Target, the putative 60S ribosomal protein L38 of Entamoeba: MRELNLKRVGWFPKQVQEFKQILKLLKSGSIRAVRVKTNGENTKFKVRCAKYLYTYICADKAKAEELKKAIPKDIHVVEIAKKAPKAE

Starting binder, an antibody Fv: VH: QVQLVQSGAEVKKPGASVKVSCKASGYTFTDYTLNWVRQAPRQGLEWMGMIYPLLDTTRYAQKFKDRVTMTRDTSTSTVYMELSSLRSEDTAVYYCARLPGTNPGVKHSYWGQGTLVTVSS VL: DIVMTQTPLSLSVTPGQPASISCRSSESLLDDEGNNYLYWYLHKPGQPPQLLIYLASNRLSGVPDRFSGSGSGTDFTLKISRVEAEDVGVYYCMQSWTSDRTFGGGTKVEIK

Backbone model:
């Protein structure tokens, strides 16, 4: 049986419920990367930090755009849009 | 062409404060953090902190957090670094810089020309 | 803070000979996409620091091909295949993995 290394950066998931909390996190200067995925009217933000991977789901498009603008361009942002499946 | 232009050299006495400016051009000022880095004589490069101009948010190195203040004026695309309670060991060249972060697509760094601050009795 | 340890503190090199500079970080600088957030600068007196190598191994445009970077995780190396007079100065590694950027202590390269 192979042991897994559990000390990976961004390993521990954590849910963020409020817009003010995720905005404070983005302002902290402690974030390393952000992934953004839009599913219909919801926009999911996954914010990678040293120890935690924070998840915030935003149902307000204007607030989602505000959050995207809050991230400086020197931070890695991967925006995932719906696409047709890739051919093999 | 990205440019960072700093204010001129300063001579200060111990216990005084100094405020150095850094005017940015050639990019959208509010899009990137700006950093302050210093080098004292016979010493290495030392990161002091950064500011994100869009949100006016700052992070300071632990060594300086009680003495440094970074501010910005978005109407003039200018960042300021103020260091208080100056000591002789604060004699250094102070740089503002746009440094790489965690975005692998941001490959370049841009540095101001440097500002010599001399602290002497 | 991530501590960056550079060795040696200085090098005295015969012109045309190679030089090798080591940088070790107290934490891994490698992300899950394979990027190492490690940068090499040359600092000459009277000038701002000059970026040579980005993301551990990529030479910035205009940097001579005698400069090469290698390494991953915590151990990194800058090599100069043939040192020239213009290469004199202090070399620094820098990590950008955290917002608190940290520099190595520097390696002074001189011609003997």
């Amino acid at each position: 049986m192979r042991e897994l290394n559990l000390k990976r950066v961004g390993w521990f998931p954590k849910q963020v419920q409020e817009f003010k909390q995720i905005l404070k996190l983005l302002k902290s200067g402690s974030i390393r990367a952000v992934r953004v995925k839009t599913n219909g009217e919801n926009t999911k933000f996954k914010v990678r930090c040293a120890k935690y991977l924070y998840t915030y789901i935003c149902a307000d498009k204007a607030k989602a755009e505000e959050l995207k603008k809050a991230i400086p361009k020197d931070i890695h942002v991967v925006e995932i849009a719906k696409k047709a499946p890739k051919a093999e | 062409q990205v440019q960072l232009v700093q204010s001129g050299a300063e001579v200060k006495k111990p216990g005084a404060s100094v405020k150095v400016s850094c005017k940015a051009s050639g990019y959208t000022f509010t899009d990137y953090t700006l950093n302050w880095v210093r080098q004292a004589p016979r010493q290495g490069l030392e990161w002091m902190g950064m500011i994100y101009p869009l949100l006016d948010t700052t992070r300071y190195a632990q060594k300086f957090k009680d003495r440094v203040t970074m501010t910005r004026d978005t109407s003039t695309s200018t960042v300021y670094m103020e260091l208080s309670s100056l000591r002789s060991e604060d004699t250094a060249v102070y740089y503002c810089a746009r440094l790489p972060g965690t975005n692998p697509g941001v490959k370049h760094s841009y540095w101001g020309q440097g500002t010599l601050v001399t602290v002497s009795s | 803070d991530i501590v960056m340890t550079q060795t040696p503190l200085s090098l005295s090199v015969t012109p045309g000979q190679p030089a090798s500079i080591s940088c070790r970080s107290s934490e891994s600088l490698l992300d899950d996409e394979g990027n190492n957030y490690l940068y090499w600068y040359l600092h000459k007196p009277g000038q701002p620091p000059q970026l040579l190598i980005y993301l551990a191994s990529n030479r910035l445009s205009g940097v001579p091909d005698r400069f090469s970077g290698s390494g991953s995780g915590t151990d990194f190396t800058l090599k100069i295949s043939r040192v020239e007079a213009e290469d004199v100065g202090v070399y620094y590694c820098m990590q950008s993995w955290t917002s608190d950027r940290t520099f190595g202590g520097g390696t002074k390269v001189e011609i003997k």

The site centres on a target loop running from Ile71 to His76, flanked by Lys69 and Ala70, the segment around Lys27, and the strand residues Arg32 and Arg35. Antibody residues are marked HC (heavy chain) or LC (light chain) and numbered sequentially along each chain; unmarked residues are the target's. At the outset, CDR-H1 and CDR-H3 converge on Lys73 and Asp74, CDR-H2 lies against Lys27 and Ala70, and the light chain reaches Gly29, Arg32, Arg35 and Asp74. All structures and outcomes here are computed predictions, untested by experiment.

The first variant combines HC L54D with HC T102K and ranks far lower than its parent, the starting design. In the parent, HC Leu54 grazes Lys69, while HC Thr102 rests against Arg32 and hydrogen-bonds to the backbones of Arg32 and Asp74. A lysine beside Arg32 could be repelled, but the variant cannot be placed reliably on the target, so its contacts offer no explanation.

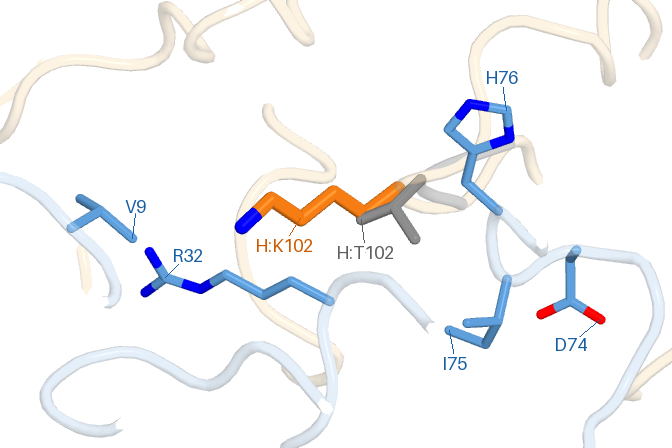
HC T102K laid onto the parent's pose, with the old side chain gray, the new one orange, and target residues including Arg32, Asp74 and His76 blue. Only one of the repeated predictions is pictured each time, with dashes for its possible hydrogen bonds; the discussion ignores those that don't recur across predictions.

With HC Y32D, in CDR-H1, predicted affinity decreases. The tyrosine lies against Lys73, whereas the aspartate contacts Asp74 and bonds to its backbone, bringing like charges together. The salt bridge from HC Asp31 to Lys73 and a backbone hydrogen bond from HC Thr33 to Asp74 also disappear. Repulsion and lost packing probably outweigh the new bond.

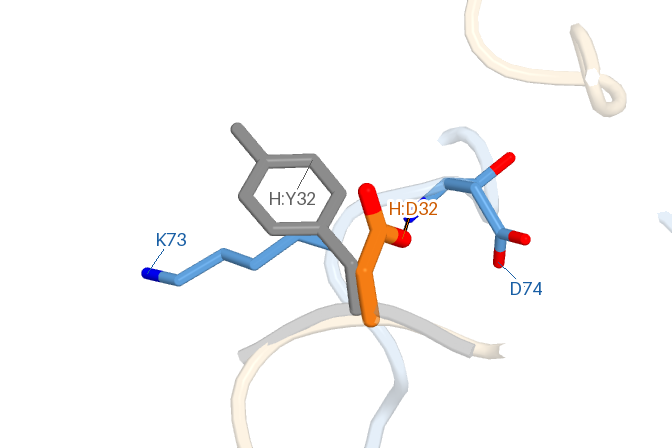
HC Y32D beside Lys73 and Asp74.

Pairing HC V106L with LC S99R is predicted to strengthen binding, and this variant becomes the parent. In CDR-H3, the longer leucine settles against Asp74, which the valine hardly reaches. In CDR-L3, the serine bonds only to the Gly29 backbone; the arginine adds the backbones of Leu26 and Lys27 and leans on Ile31. LC Glu27 also gains a salt bridge to Arg32, although CDR-H3 gives up some packing on Arg32 and Ile75. Greater reach at either position could account for the gain.

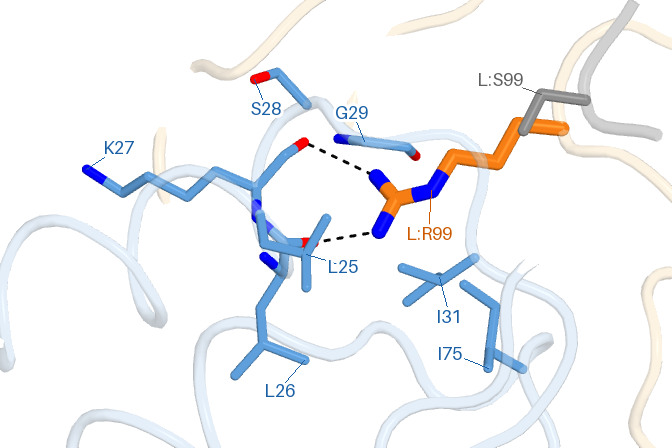
LC S99R with Leu26, Lys27, Gly29 and Ile31.

HC L55W, in CDR-H2, leaves predicted affinity about the same and is not kept. Like leucine, tryptophan sits against Lys27 and Ala70. It adds a hydrogen bond to the Ala70 backbone, and HC Thr57 gains one to the Lys27 backbone, but HC Tyr52 loses its contacts with Lys69 and Ala70. The larger ring seems merely to redistribute interactions.

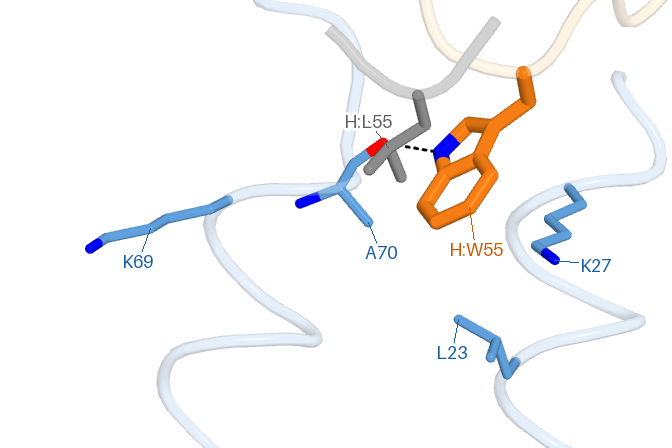
HC L55W near Lys27, Lys69 and Ala70.

The modelled interface deteriorates with HC Y32G. Glycine only skims Pro72, Lys73 and Asp74, leaving nothing in place of the ring that lies along Lys73. Since no charge is introduced, lost packing or a more flexible loop is the likely cost.

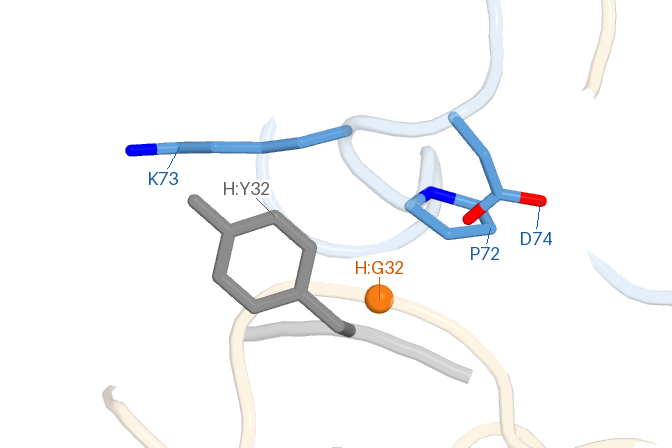
HC Y32G with Pro72, Lys73 and Asp74.

A variant carrying HC L99F and HC N103R, both in CDR-H3, ranks far lower. HC Asn103 hydrogen-bonds to the backbones of Lys73 and Asp74, whereas arginine only rests against His76. The phenylalanine loses the leucine's marginal contact with Asp74, and the salt bridge from LC Glu27 to Arg32 breaks. A long cation may fit poorly near Lys73, but the effect of the phenylalanine cannot be separated out.

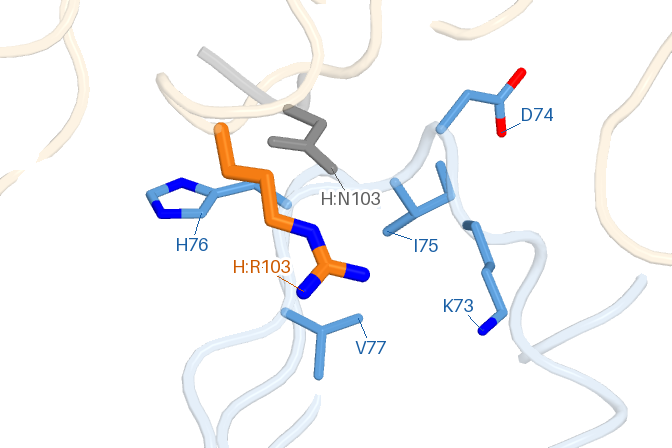
HC N103R along the target segment from Lys73 to Val77.

Together, HC L54K, HC G101F and LC T98G increase predicted affinity, and all three pass into the new parent. HC Phe101 lays a ring against Asp74 and Ile75, where glycine offers almost no contact. HC Lys54 exchanges the leucine's packing on Lys69 for a hydrogen bond to that residue's backbone and contact with Ala70. LC Gly98 gives up the threonine's contact with Arg32. Nearby, HC Tyr52 moves its hydrogen bond from the Lys69 backbone to that of Ala70. Covering the nonpolar Ile75 is a plausible source of the gain, though no substitution is tested alone.

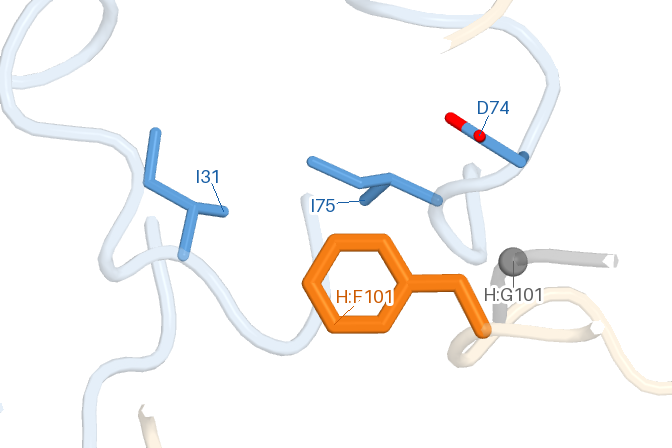
HC G101F with Ile31, Asp74 and Ile75.

Predicted affinity is much lower when CDR-H3 takes HC T102A, HC N103D and HC L106I. The isoleucine preserves the leucine's contact with Asp74. The alanine and aspartate, however, only brush the target, and the bonds their predecessors make to the backbones of Arg32, Lys73, Asp74 and His76 are gone. Some of those bonds use the antibody's main chain, which suggests that side chains here help position the loop.

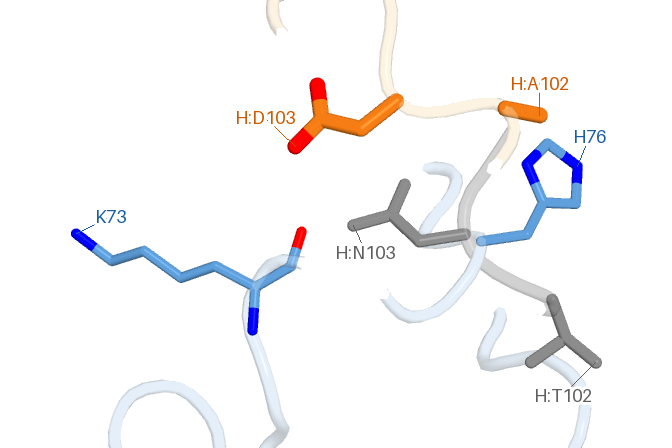
HC N103D and HC T102A near Lys73 and His76, with the parent laid onto the variant's pose.

The combination of HC Y32S, HC T57I and HC N103V is predicted to weaken binding greatly. Serine scarcely reaches Lys73 and Asp74, both of which the tyrosine covers. Isoleucine contacts Leu26 and Lys27 but lacks the threonine's hydrogen bond to the Lys27 backbone. Valine keeps none of the asparagine's contacts, and HC Asp31 loses its salt bridge. With losses in all three heavy-chain loops, no single substitution can be blamed.

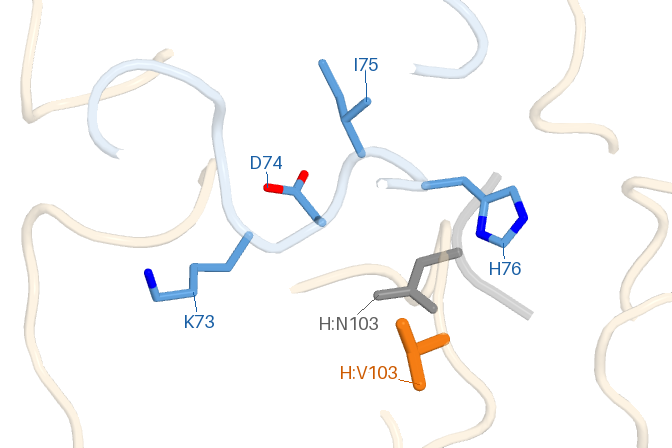
HC N103V with Lys73, Asp74, Ile75 and His76.

HC Y52H with LC Y37H ranks lower than the parent. HC His52 retains the bond to the Ala70 backbone and the contact with Pro72, but not the tyrosine's packing against Ala70. LC His37, in CDR-L1, loses a faint contact with His76. HC Tyr32 also parts from Asp74, and HC Thr57 loses its bond to Lys27. The smaller ring in CDR-H2 may cover this surface less well, although the light-chain change could contribute.

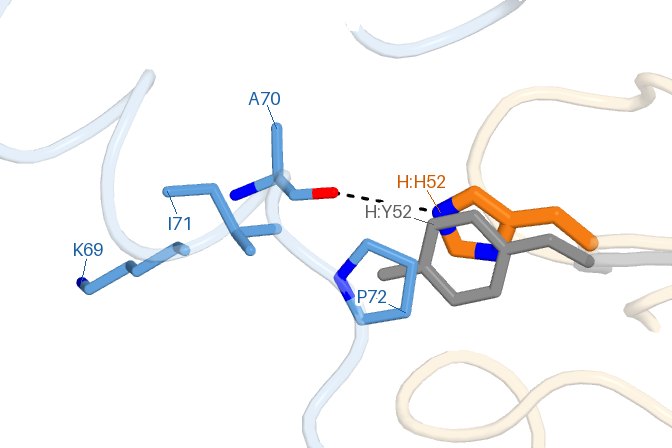
HC Y52H beside Lys69, Ala70, Ile71 and Pro72.

On introducing HC M50V and HC P104Q, the modelled interface deteriorates sharply. Valine loses the methionine's slight contact with Gly29, and glutamine only grazes His76, against which the proline sits. The antibody shifts on the target, and HC Thr102 trades its bonds to Arg32 and Asp74 for packing on Ile75 and His76. Proline's rigidity may hold CDR-H3 in register, while the methionine could support the site from within.

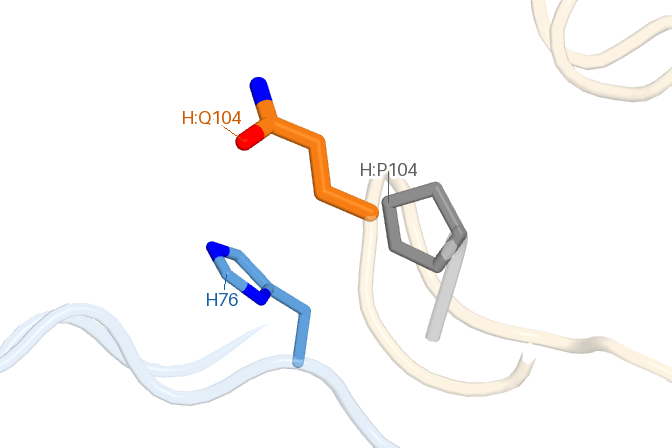
HC P104Q next to His76.

HC D31N and HC R59H together make little difference to predicted affinity, so the parent stays. The asparagine keeps the main-chain hydrogen bond and packing with Lys73 but forfeits the salt bridge. The histidine drops the arginine's bonds to the Ser28 and Gly29 backbones. These polar contacts appear dispensable, perhaps because water competes well for them.

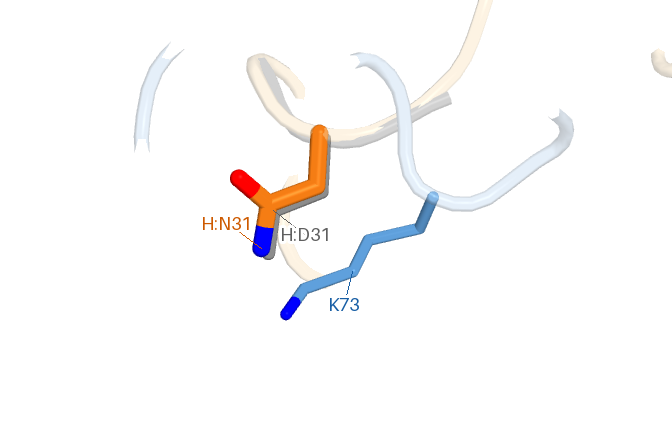
HC D31N beside Lys73.

A variant with HC Y32N and LC W97Y ranks about level with the parent and is not carried forward. LC Tyr97 reproduces the tryptophan's packing and backbone hydrogen bond with Arg32, consistent with either aromatic ring suiting an arginine. HC Asn32 loses the tyrosine's packing on Lys73 and Asp74. The contacts do not explain why this is tolerated when glycine, in an earlier parent, is not.

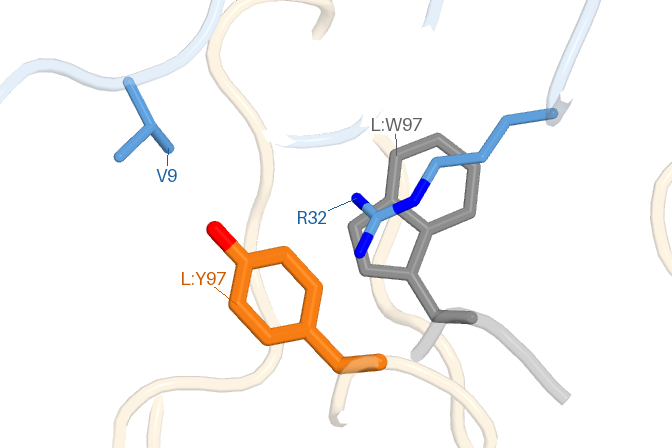
LC W97Y with Val9 and Arg32.

Predicted affinity is higher with LC R99S, which restores the starting residue and gives a new parent. By this stage the arginine has lost its earlier backbone bonds and merely brushes Ser30; serine likewise only skims Gly29 and Ser30. Elsewhere, LC Asp32 gains a salt bridge to Arg48. Removing a largely idle positive charge near a basic surface probably helps, a reminder that a residue's role can change as its neighbours do.

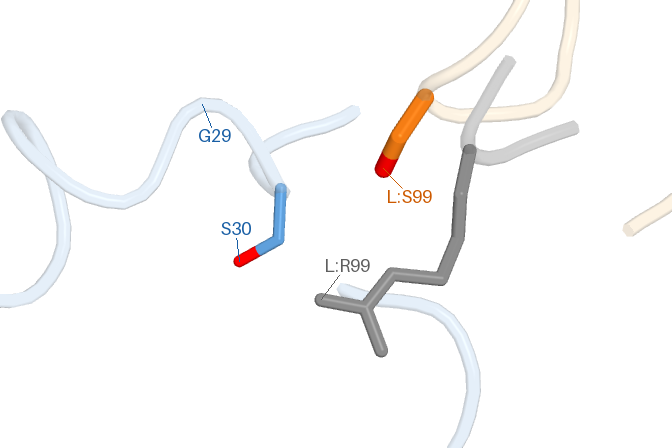
LC R99S near Gly29 and Ser30.

On its own, HC N103V leaves predicted affinity essentially unchanged and is not retained. Valine loses the asparagine's bonds to the Lys73 and Asp74 backbones but lies against both Asp74 and Ile75; the salt bridge to Arg48 also lapses. Nonpolar contact seems able to compensate. The earlier steep fall with this valine may therefore reflect its companion substitutions or the different parent.

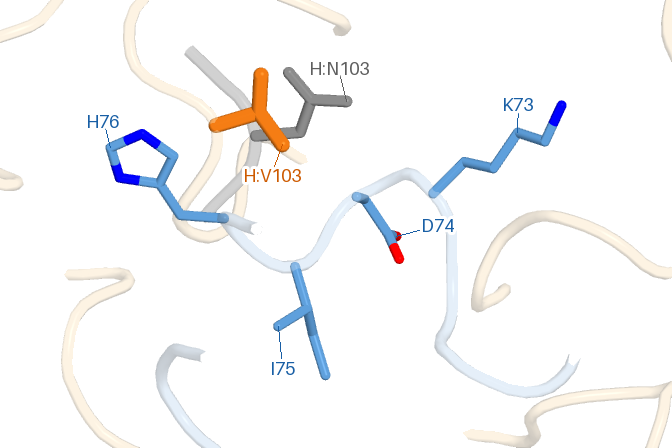
HC N103V alongside the target loop from Lys73 to His76.

With HC F101N and HC T102L, predicted affinity decreases steeply. The asparagine hydrogen-bonds to Asp74 but lacks the phenylalanine's contact with Ile75. The leucine touches Arg32 and Ile75 and makes main-chain bonds with Asp74 and His76, yet loses the threonine's bond to the Arg32 backbone. LC Trp97 also loses its bond to Arg32. The new contacts apparently cannot replace the aromatic ring, the anchoring at Arg32, or both.

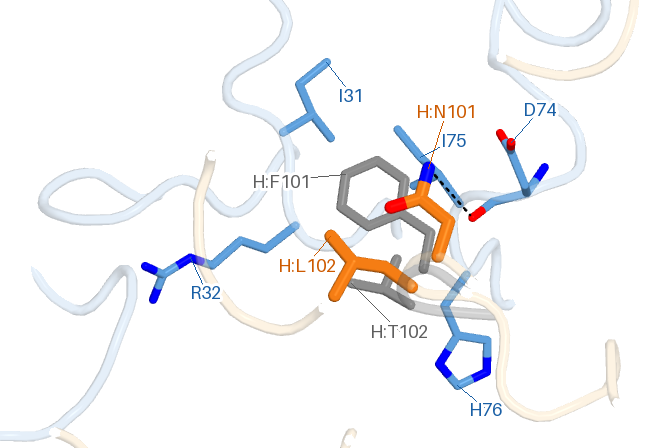
HC T102L and HC F101N among Ile31, Arg32, Asp74, Ile75 and His76.

The best design overall is the parent that emerges from LC R99S. It differs from the start by HC L54K, HC G101F, HC V106L and LC T98G, ranks far higher, and has a confidently predicted interface.

Its sequence: VH: QVQLVQSGAEVKKPGASVKVSCKASGYTFTDYTLNWVRQAPRQGLEWMGMIYPKLDTTRYAQKFKDRVTMTRDTSTSTVYMELSSLRSEDTAVYYCARLPFTNPGLKHSYWGQGTLVTVSS VL: DIVMTQTPLSLSVTPGQPASISCRSSESLLDDEGNNYLYWYLHKPGQPPQLLIYLASNRLSGVPDRFSGSGSGTDFTLKISRVEAEDVGVYYCMQSWGSDRTFGGGTKVEIK

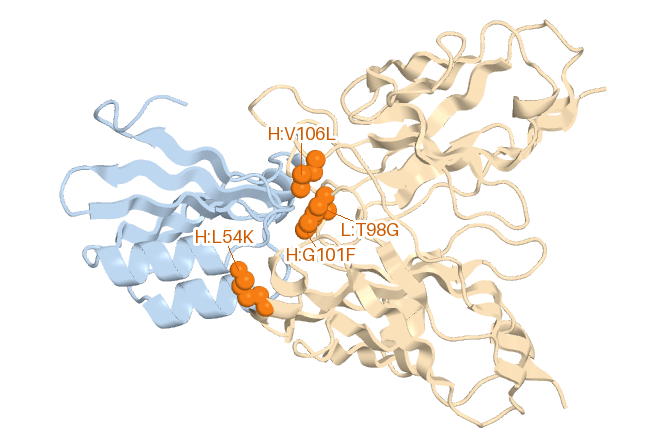
The whole final complex, with the target pale blue, the binder pale orange, and side chains that differ from the start as orange spheres.

The predictions favor a binder that grips the Lys73 to His76 loop through backbone hydrogen bonds and surrounds it with close packing. CDR-H3 supplies much of this, with an aromatic ring at HC 101, threonine at HC 102, proline at HC 104 and leucine at HC 106, although each is tested only in combination. HC 103 accepts asparagine or valine. Tyrosines at HC 32 and HC 52 cover Lys73 and the Ala70 to Pro72 surface, with asparagine tolerated at HC 32 in one pairing. On the light chain, the favored arrangement has acidic CDR-L1 residues facing Arg32, Arg35 and Arg48, an aromatic at LC 97, and serine at LC 99 rather than an unengaged arginine. The predictions disfavor aspartate or glycine at HC 32, along with combinations that put a charge at HC 103 or replace HC Thr102 or HC Pro104.